Scientist: A phenylalanine on one of the target's helices sits amid this site, with greasy side chains and arginines nearby. The target is a nitroreductase family deazaflavin-dependent oxidoreductase from Actinomycetota, paired with a 69-residue minibinder.

The target sequence is: MGDHSEQFRAYLAGHRRNPLTTTLTGARVLNAFQVPWFRIAPPRGFGVLTTVGRKTGKTRRTCVRVIRNGEKVFLVSLTGSGAAWFLNVKANPRVRLRMRGGGFDGLAREITDPAMIEEGRRIYSTTVNPFDHLEYRMHRTGTPTDEKIRAMHEKWYTDGTPVVIELSAGR

The starting binder is: MKRPMTLEEFRQMMIRLFKKFKVEGFKEEDMELLHTKDHNLLQLRAGKLIYLVVADKKTGTLEVMIRDQ

Co-folded model of the target and the binder:
């Protein structure tokens, strides 16, 4: 039956490998109902991207940093074609994205036009969510600040391969 | 709660949770705590995993991510 613990476990299991990190979730799901003000929710600024494997036809779920602006969602393949999800997107642009706010269908593509590159750079690099502070600590020493976090994401965007997802009516 | 959760209250709550769920390799001294104006933050490296927690000081809502080391 769909109790809160099982639903929470399923939610955390949907957070898959980030190209820079690997996420393994399982029997270690926290049970939130035993703390009076304690609630567990998906991280803002992260999502689970579902892509279809080009060779296998099987789905791949990847936990990625995603920043939404309207009907567009910006993200980056830090290794470009070194990431399986990116190769899957090139072969089949139809994706599903689970993030704060729900699940969405969309069309993903590499950003190649200069105007969209700049729009994505601004949105992706200047947004700071609470979880970004912890992600900064995973990659850098010292106390995270908004300025340091923005600089890190600017470098990721500039050095990586930017991707945009156009969210569709199939929400 | 009438008042925002303090960092020490957050620390003690997380210790209880990690012990209750018998998180492999958990040691209190391995918890790294940070805070911002509105949030308490925690990173714990234990066993093969990294536990990342962000807590809203007013609502108590937790955002949680678990990753491989």
């Amino acid at each position: 039956m769909g109790d809160h613990s099982e639903q929470f476990r399923a939610y955390l299991a949907g957070h898959r490998r980030n190209p820079l990190t690997t996420t393994l979730t399982g029997a270690r799901v926290l049970n939130a109902f035993q703390v009076p003000w304690f609630r567990i929710a998906p991280p803002r600024g992260f999502g689970v991207l579902t892509t279809v494997g080009r060779k296998t036809g099987k789905t791949r779920r990847t936990c990625v940093r995603v920043i939404r602006n309207g009907e567009k969602v910006f993200l980056v393949s830090l290794t470009g074609s070194g990431a399986a999800w990116f190769l899957n997107v090139k072969a089949n642009p139809r994706v599903r994205l689970r993030m704060r706010g729900g699940g969405f269908d969309g069309l993903a593509r590499e950003i190649t036009d200069p105007a969209m590159i700049e729009e994505g750079r601004r949105i992706y690099s200047t947004t700071v969510n609470p979880f970004d502070h912890l992600e900064y600590r995973m990659h850098r020493t010292g106390t995270p600040t908004d300025e340091k976090i923005r600089a890190m994401h600017e470098k990721w965007y500039t050095d990586g391969t930017p991707v945009v997802i156009e969210l569709s009516a199939g929400r | 709660m009438k008042r925002p959760m303090t960092l020490e209250e957050f620390r003690q709550m997380m210790i209880r949770l990690f012990k209750k769920f018998k998180v492999e390799g958990f040691k209190e001294e391995d918890m790294e705590l940070l805070h911002t104006k509105d949030h308490n933050l925690l990173q714990l490296r234990a066993g093969k995993l990294i536990y990342l927690v962000v807590a809203d000081k007013k609502t108590g809502t937790l955002e949680v991510m678990i990753r491989d080391q």

How do they meet?

Colleague: All structures and binding effects here are predicted by computation, not measured in a laboratory. That phenylalanine, target Phe131, meets binder Leu52, Val54, Glu63 and Met65, while binder glutamates pair with target arginines. Each step is compared with the reference, the best design so far.

Scientist: What does methionine 65 to phenylalanine do, in the binder's fourth strand?

Colleague: It brings a large predicted loss. Met65 nestles among target Pro43, Phe46, Cys63 and Phe131, whereas the variant cannot be placed reliably. A rigid ring probably fails to fit where a flexible chain can.

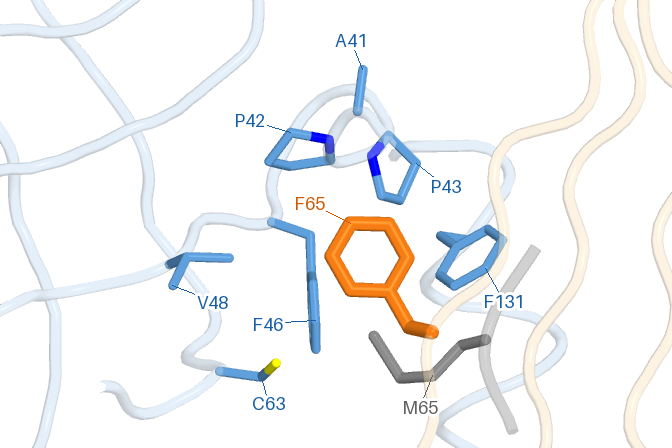
Methionine 65 to phenylalanine, with the old side chain gray, the new one orange, and target residues including Phe46, Cys63 and Phe131 blue. The close-ups each come from a single predicted structure, whose polar contacts are dashed; the text goes by what most predictions agree on, which may be fewer bonds.

Scientist: And glutamate 63 to tryptophan, on the same strand?

Colleague: The predicted effect is strongly negative. Glu63 forms salt bridges with target Arg44 and Arg100, hydrogen-bonds to the Arg44 backbone, and rests against Pro43 and Phe131. Tryptophan leaves no trustworthy arrangement, plausibly because it removes the charge and adds bulk.

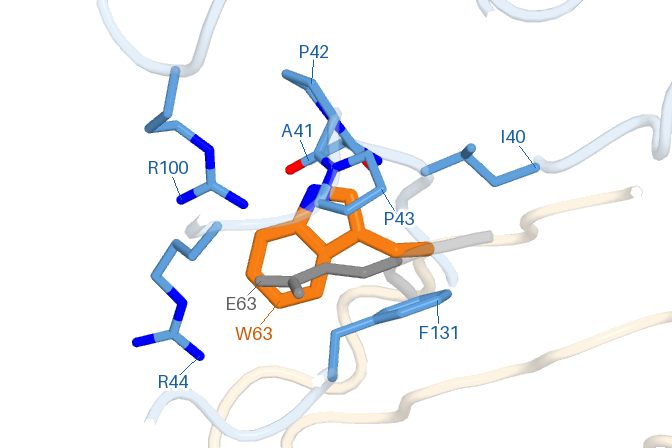
Glutamate 63 to tryptophan, with target Arg44, Arg100 and Phe131.

Scientist: What about its neighbor, leucine 62 to tryptophan?

Colleague: That is a predicted loss. Leu62 only brushes the target stretch from Phe38 to Ala41, yet with tryptophan the binder's placement becomes uncertain. The large ring may keep the strand from approaching closely.

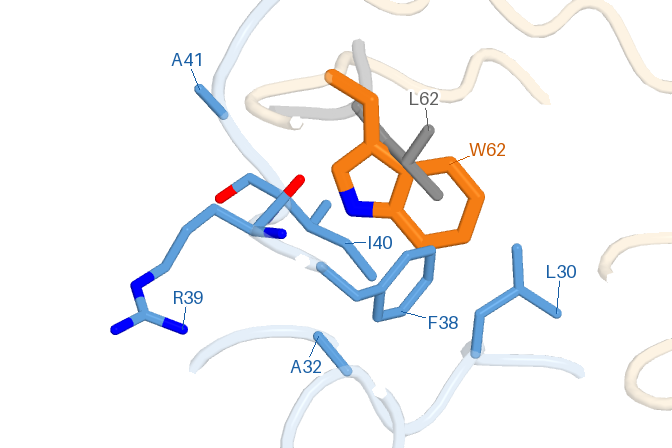
Leucine 62 to tryptophan, with target Phe38, Arg39, Ile40 and Ala41.

Scientist: How does glutamate 32 to aspartate fare, in the first strand?

Colleague: It gives a predicted gain and becomes the reference. Both acids form a salt bridge with target Arg137, but the binder shifts. The shorter side chain may hold that pairing in a position that better suits the remaining interface.

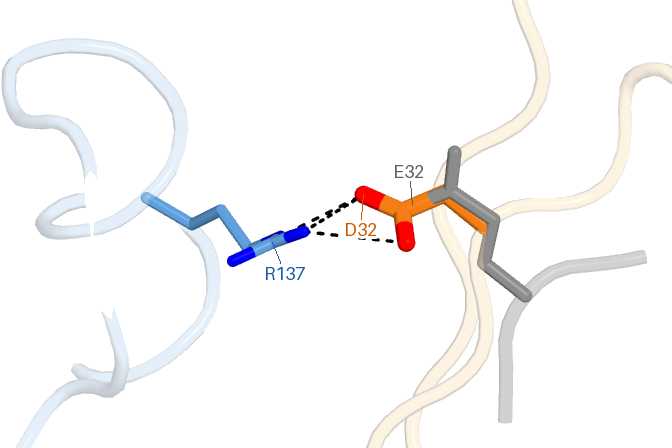
Glutamate 32 to aspartate, beside target Arg137.

Scientist: In the first helix, what comes of leucine 17 to glutamate?

Colleague: A predicted loss. In this reference Leu17 has no consistent partner, and glutamate merely grazes target Phe8, Leu30 and Gln34. The binder moves, its Met5 and Met13 leave target Trp37 and Phe38, and its Leu62 loses a backbone hydrogen bond to target Ala41. A charge may be unwelcome near this largely hydrophobic surface.

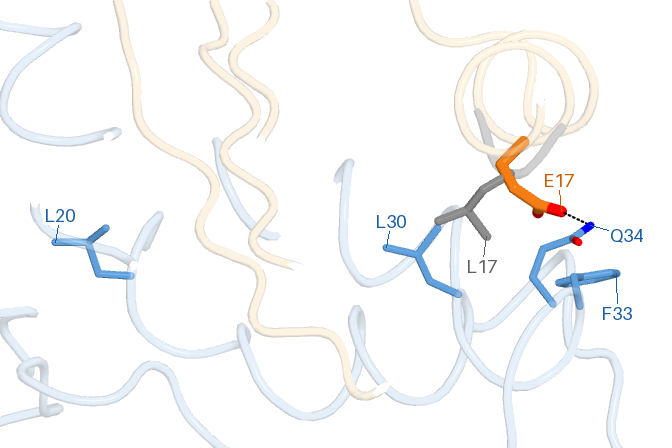
Leucine 17 to glutamate, with target Leu30, Phe33 and Gln34.

Scientist: And leucine 42 to isoleucine, in the second strand?

Colleague: Its predicted effect is negative. Either residue just skims target Leu134, but the binder repositions, separating its Met5 from target Trp37 and its Val54 from target Leu134. Branching nearer the backbone may alter how the sheet sits.

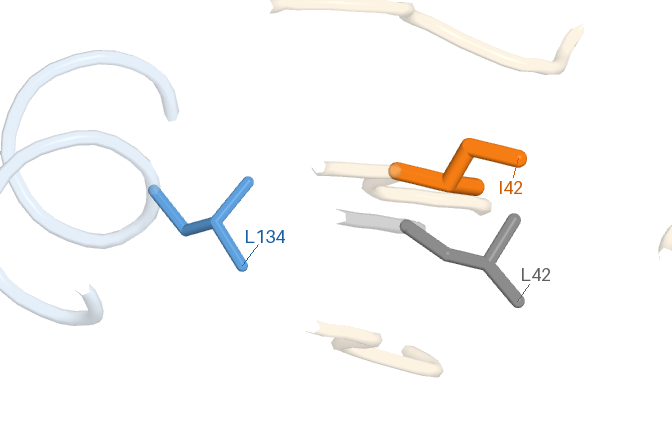
Leucine 42 to isoleucine, near target Leu134.

Scientist: Next door, what does glutamine 43 to isoleucine do?

Colleague: The predicted effect is positive, and the substitution joins Asp32 in the reference. Glutamine hardly reaches target Leu134 and Met138, while isoleucine presses against both and against Arg137. Binder Glu63 also gains contact with target Phe131. A compact nonpolar side chain seems to suit this greasy helix face.

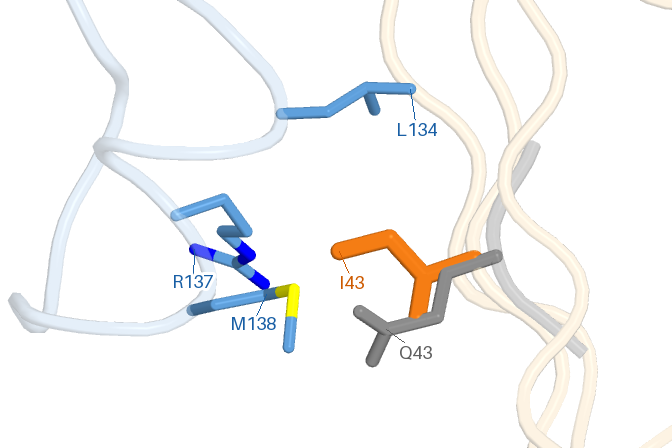
Glutamine 43 to isoleucine, with target Leu134, Arg137 and Met138.

Scientist: What about glycine 60 to alanine, in the fourth strand?

Colleague: It produces a predicted loss. Glycine lies lightly against target Trp37, Phe38 and Arg39. Alanine engages Phe38, but binder Glu63 loses target Phe131, so the added methyl may buy a local contact at the expense of the strand's fit.

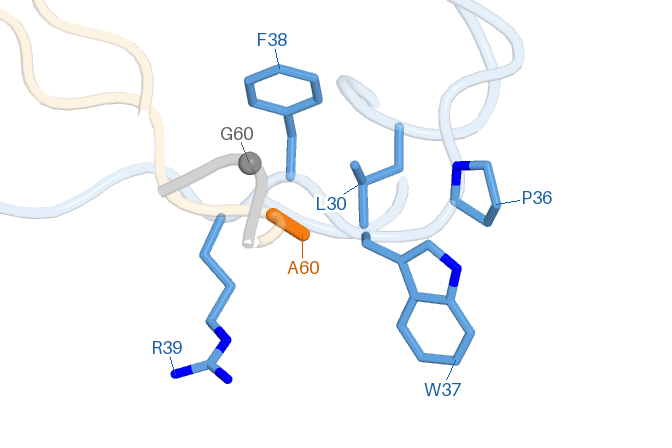
Glycine 60 to alanine, with target Trp37, Phe38 and Arg39.

Scientist: In the third strand, how does leucine 52 to proline come out?

Colleague: As a large predicted loss. Leu52 leans on target Phe131 and Met138, and with proline no dependable complex emerges. Proline lacks a backbone amide hydrogen and restricts the chain, so it probably distorts the strand.

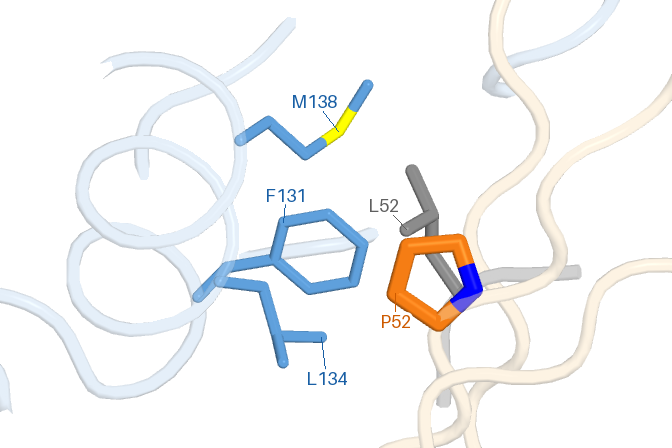
Leucine 52 to proline, with target Phe131, Leu134 and Met138.

Scientist: And isoleucine 66 to tyrosine, in the fourth strand?

Colleague: The predicted effect is negative. Ile66 has no lasting target contact in this reference, and tyrosine makes only glancing ones with target His15, Leu20 and Ala27. These contacts don't explain the loss.

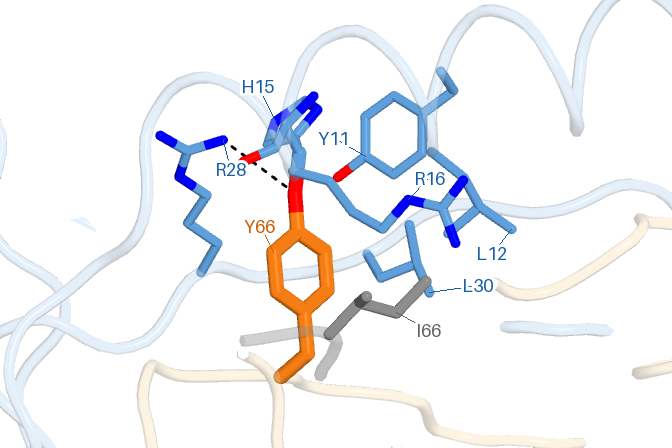
Isoleucine 66 to tyrosine, with target Tyr11, His15 and Arg16.

Scientist: What follows from valine 54 to alanine, in the third strand?

Colleague: A predicted gain, carried forward in the reference. Valine contacts target Pro130, Phe131 and Leu134. Alanine keeps only Phe131, but binder Leu41 gains contact with target His133. Trimming the side chain may let the sheet settle better against the helix.

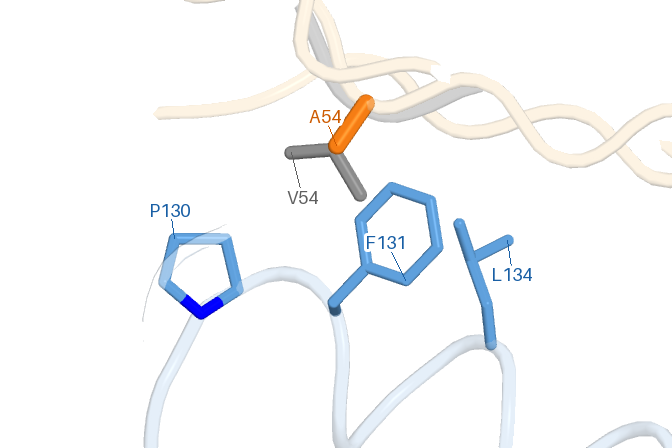
Valine 54 to alanine, with target Pro130, Phe131 and Leu134.

Scientist: On that strand, what about tyrosine 51 to phenylalanine?

Colleague: The predicted effect is neutral, so the reference stands. Neither ring engages the target consistently, which suggests the hydroxyl matters little to the interface.

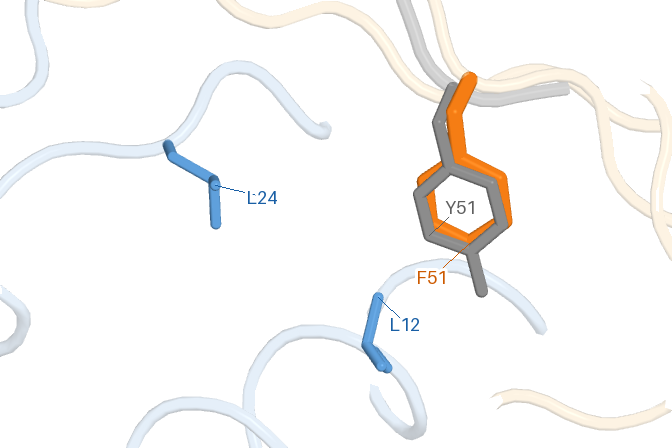
Tyrosine 51 to phenylalanine, with target Leu12 and Leu24.

Scientist: And leucine 52 to methionine?

Colleague: There is no clear predicted gain or loss, and leucine stays. Both contact target Phe131, Leu134 and Met138. Methionine adds target Glu135, while binder Phe21 loses target Phe33. Unlike proline, it appears to preserve both the strand and its hydrophobic cover.

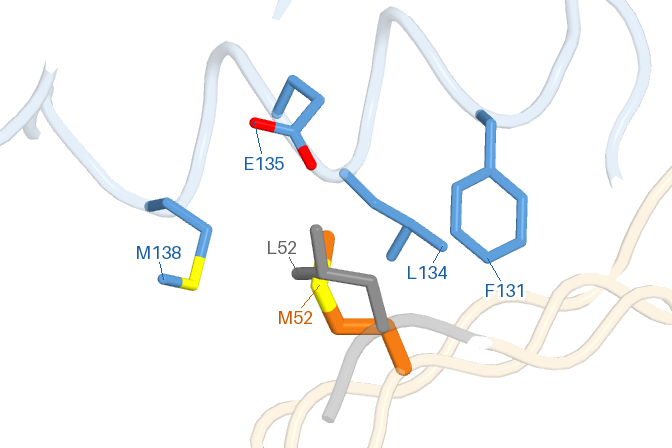
Leucine 52 to methionine, with target Phe131, Leu134, Glu135 and Met138.

Scientist: Back in the second strand, what does isoleucine 43 to tyrosine do?

Colleague: It causes a large predicted loss. Isoleucine here lies against target Leu134 and Arg137, and tyrosine trades both for Met138. The ring is probably too bulky for a spot that isoleucine fills better than polar glutamine.

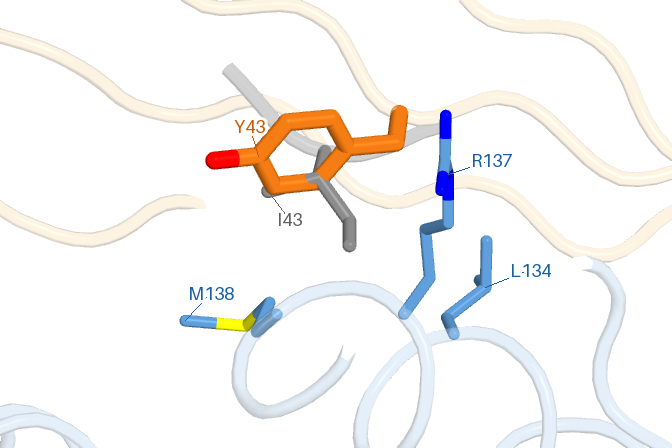
Isoleucine 43 to tyrosine, with target Leu134, Arg137 and Met138.

Scientist: How about leucine 49 to arginine, in the third strand?

Colleague: Predicted binding is essentially unchanged, and the reference keeps leucine. Leu49 faintly touches target Asn18, while arginine finds no regular partner. Binder Met65 picks up target Pro43, without evident benefit.

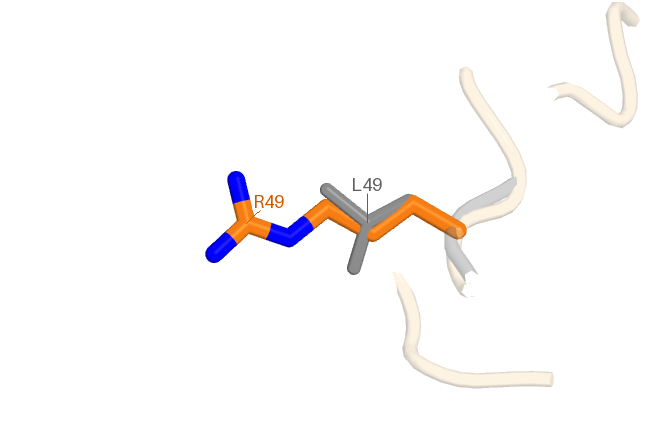
Leucine 49 to arginine, with no target residue close enough to draw.

Scientist: And valine 23 to isoleucine, in a loop?

Colleague: This step has a neutral predicted effect and is not kept. Neither side chain maintains contact with the target, so the extra carbon presumably has little to act on.

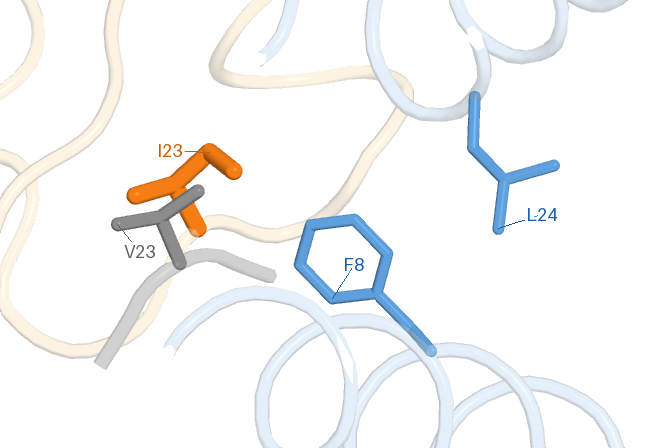
Valine 23 to isoleucine, with target Phe8 and Leu24.

Scientist: What happens with methionine 65 to valine, in the fourth strand?

Colleague: The predicted effect is negative. Methionine reaches target Phe46, Cys63 and Phe131, but valine retains only Phe131. Taken with the phenylalanine variant, this suggests a pocket that needs both reach and flexibility.

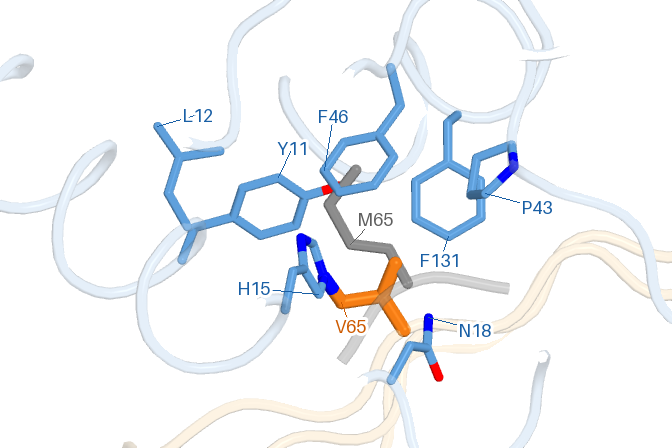
Methionine 65 to valine, with target Pro43, Phe46 and Phe131.

Scientist: And leucine 41 to alanine, in the second strand?

Colleague: A large predicted loss results. Leucine spans target His133 and Leu134, whereas alanine holds only Leu134. Binder Phe21 gains target His4, which apparently cannot make up for the reduced cover on the helix.

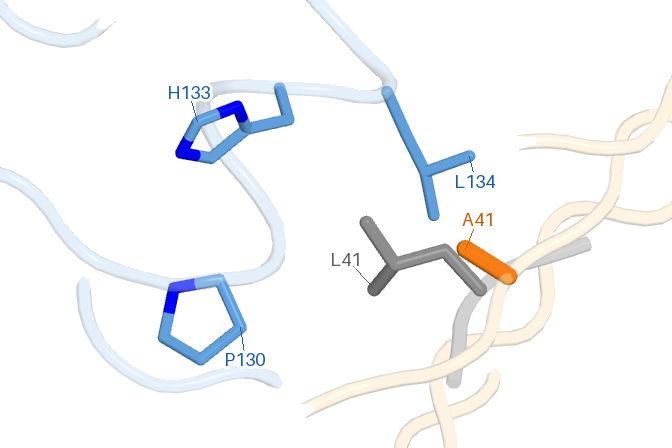
Leucine 41 to alanine, with target Pro130, His133 and Leu134.

Scientist: Which design is best overall?

Colleague: The one combining glutamate 32 to aspartate, glutamine 43 to isoleucine and valine 54 to alanine. It shows a large predicted gain over the start, and its interface is modelled with confidence.

Its sequence is: MKRPMTLEEFRQMMIRLFKKFKVEGFKEEDMDLLHTKDHNLLILRAGKLIYLVAADKKTGTLEVMIRDQ

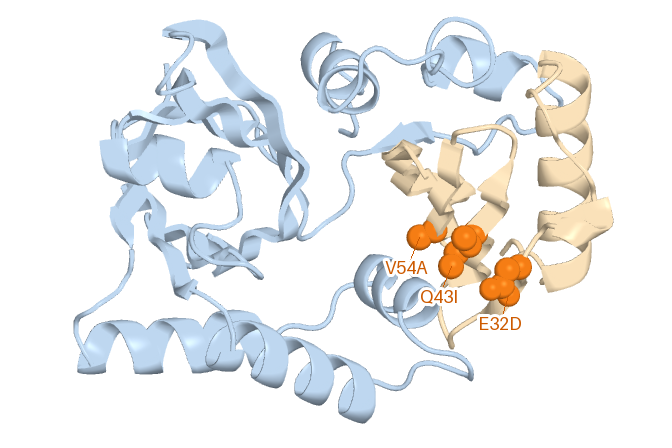
The whole final complex, with the target pale blue, the binder pale orange, and side chains that differ from the start as orange spheres.

Scientist: So what does this target want from a binder?

Colleague: The predictions favor a closely fitted hydrophobic sheet over target Phe131, His133, Leu134 and Met138. On the binder, that means leucine at 41, isoleucine at 43, leucine or methionine at 52, and a small alanine at 54. A long, flexible methionine at 65 reaches between target Phe46, Cys63 and Phe131.

Around that core they favor acids, with binder Asp32 facing target Arg137 and binder Glu63 facing target Arg44 and Arg100. In the final model, binder Leu62 also makes backbone hydrogen bonds with target Arg39 and Ala41, pairing strand with strand, while binder Met13 and Phe21 cover target Phe38 and Phe33.

They disfavor the bulky aromatics tried at binder positions 43, 62, 63, 65 and 66, proline at 52, glutamate at 17, and shortened side chains at 41 or 65. Glycine is preferred to alanine at 60, and leucine to isoleucine at 42. Above all, the predictions favor side chains sized to keep the rest of the interface seated, even when that means giving up a local contact.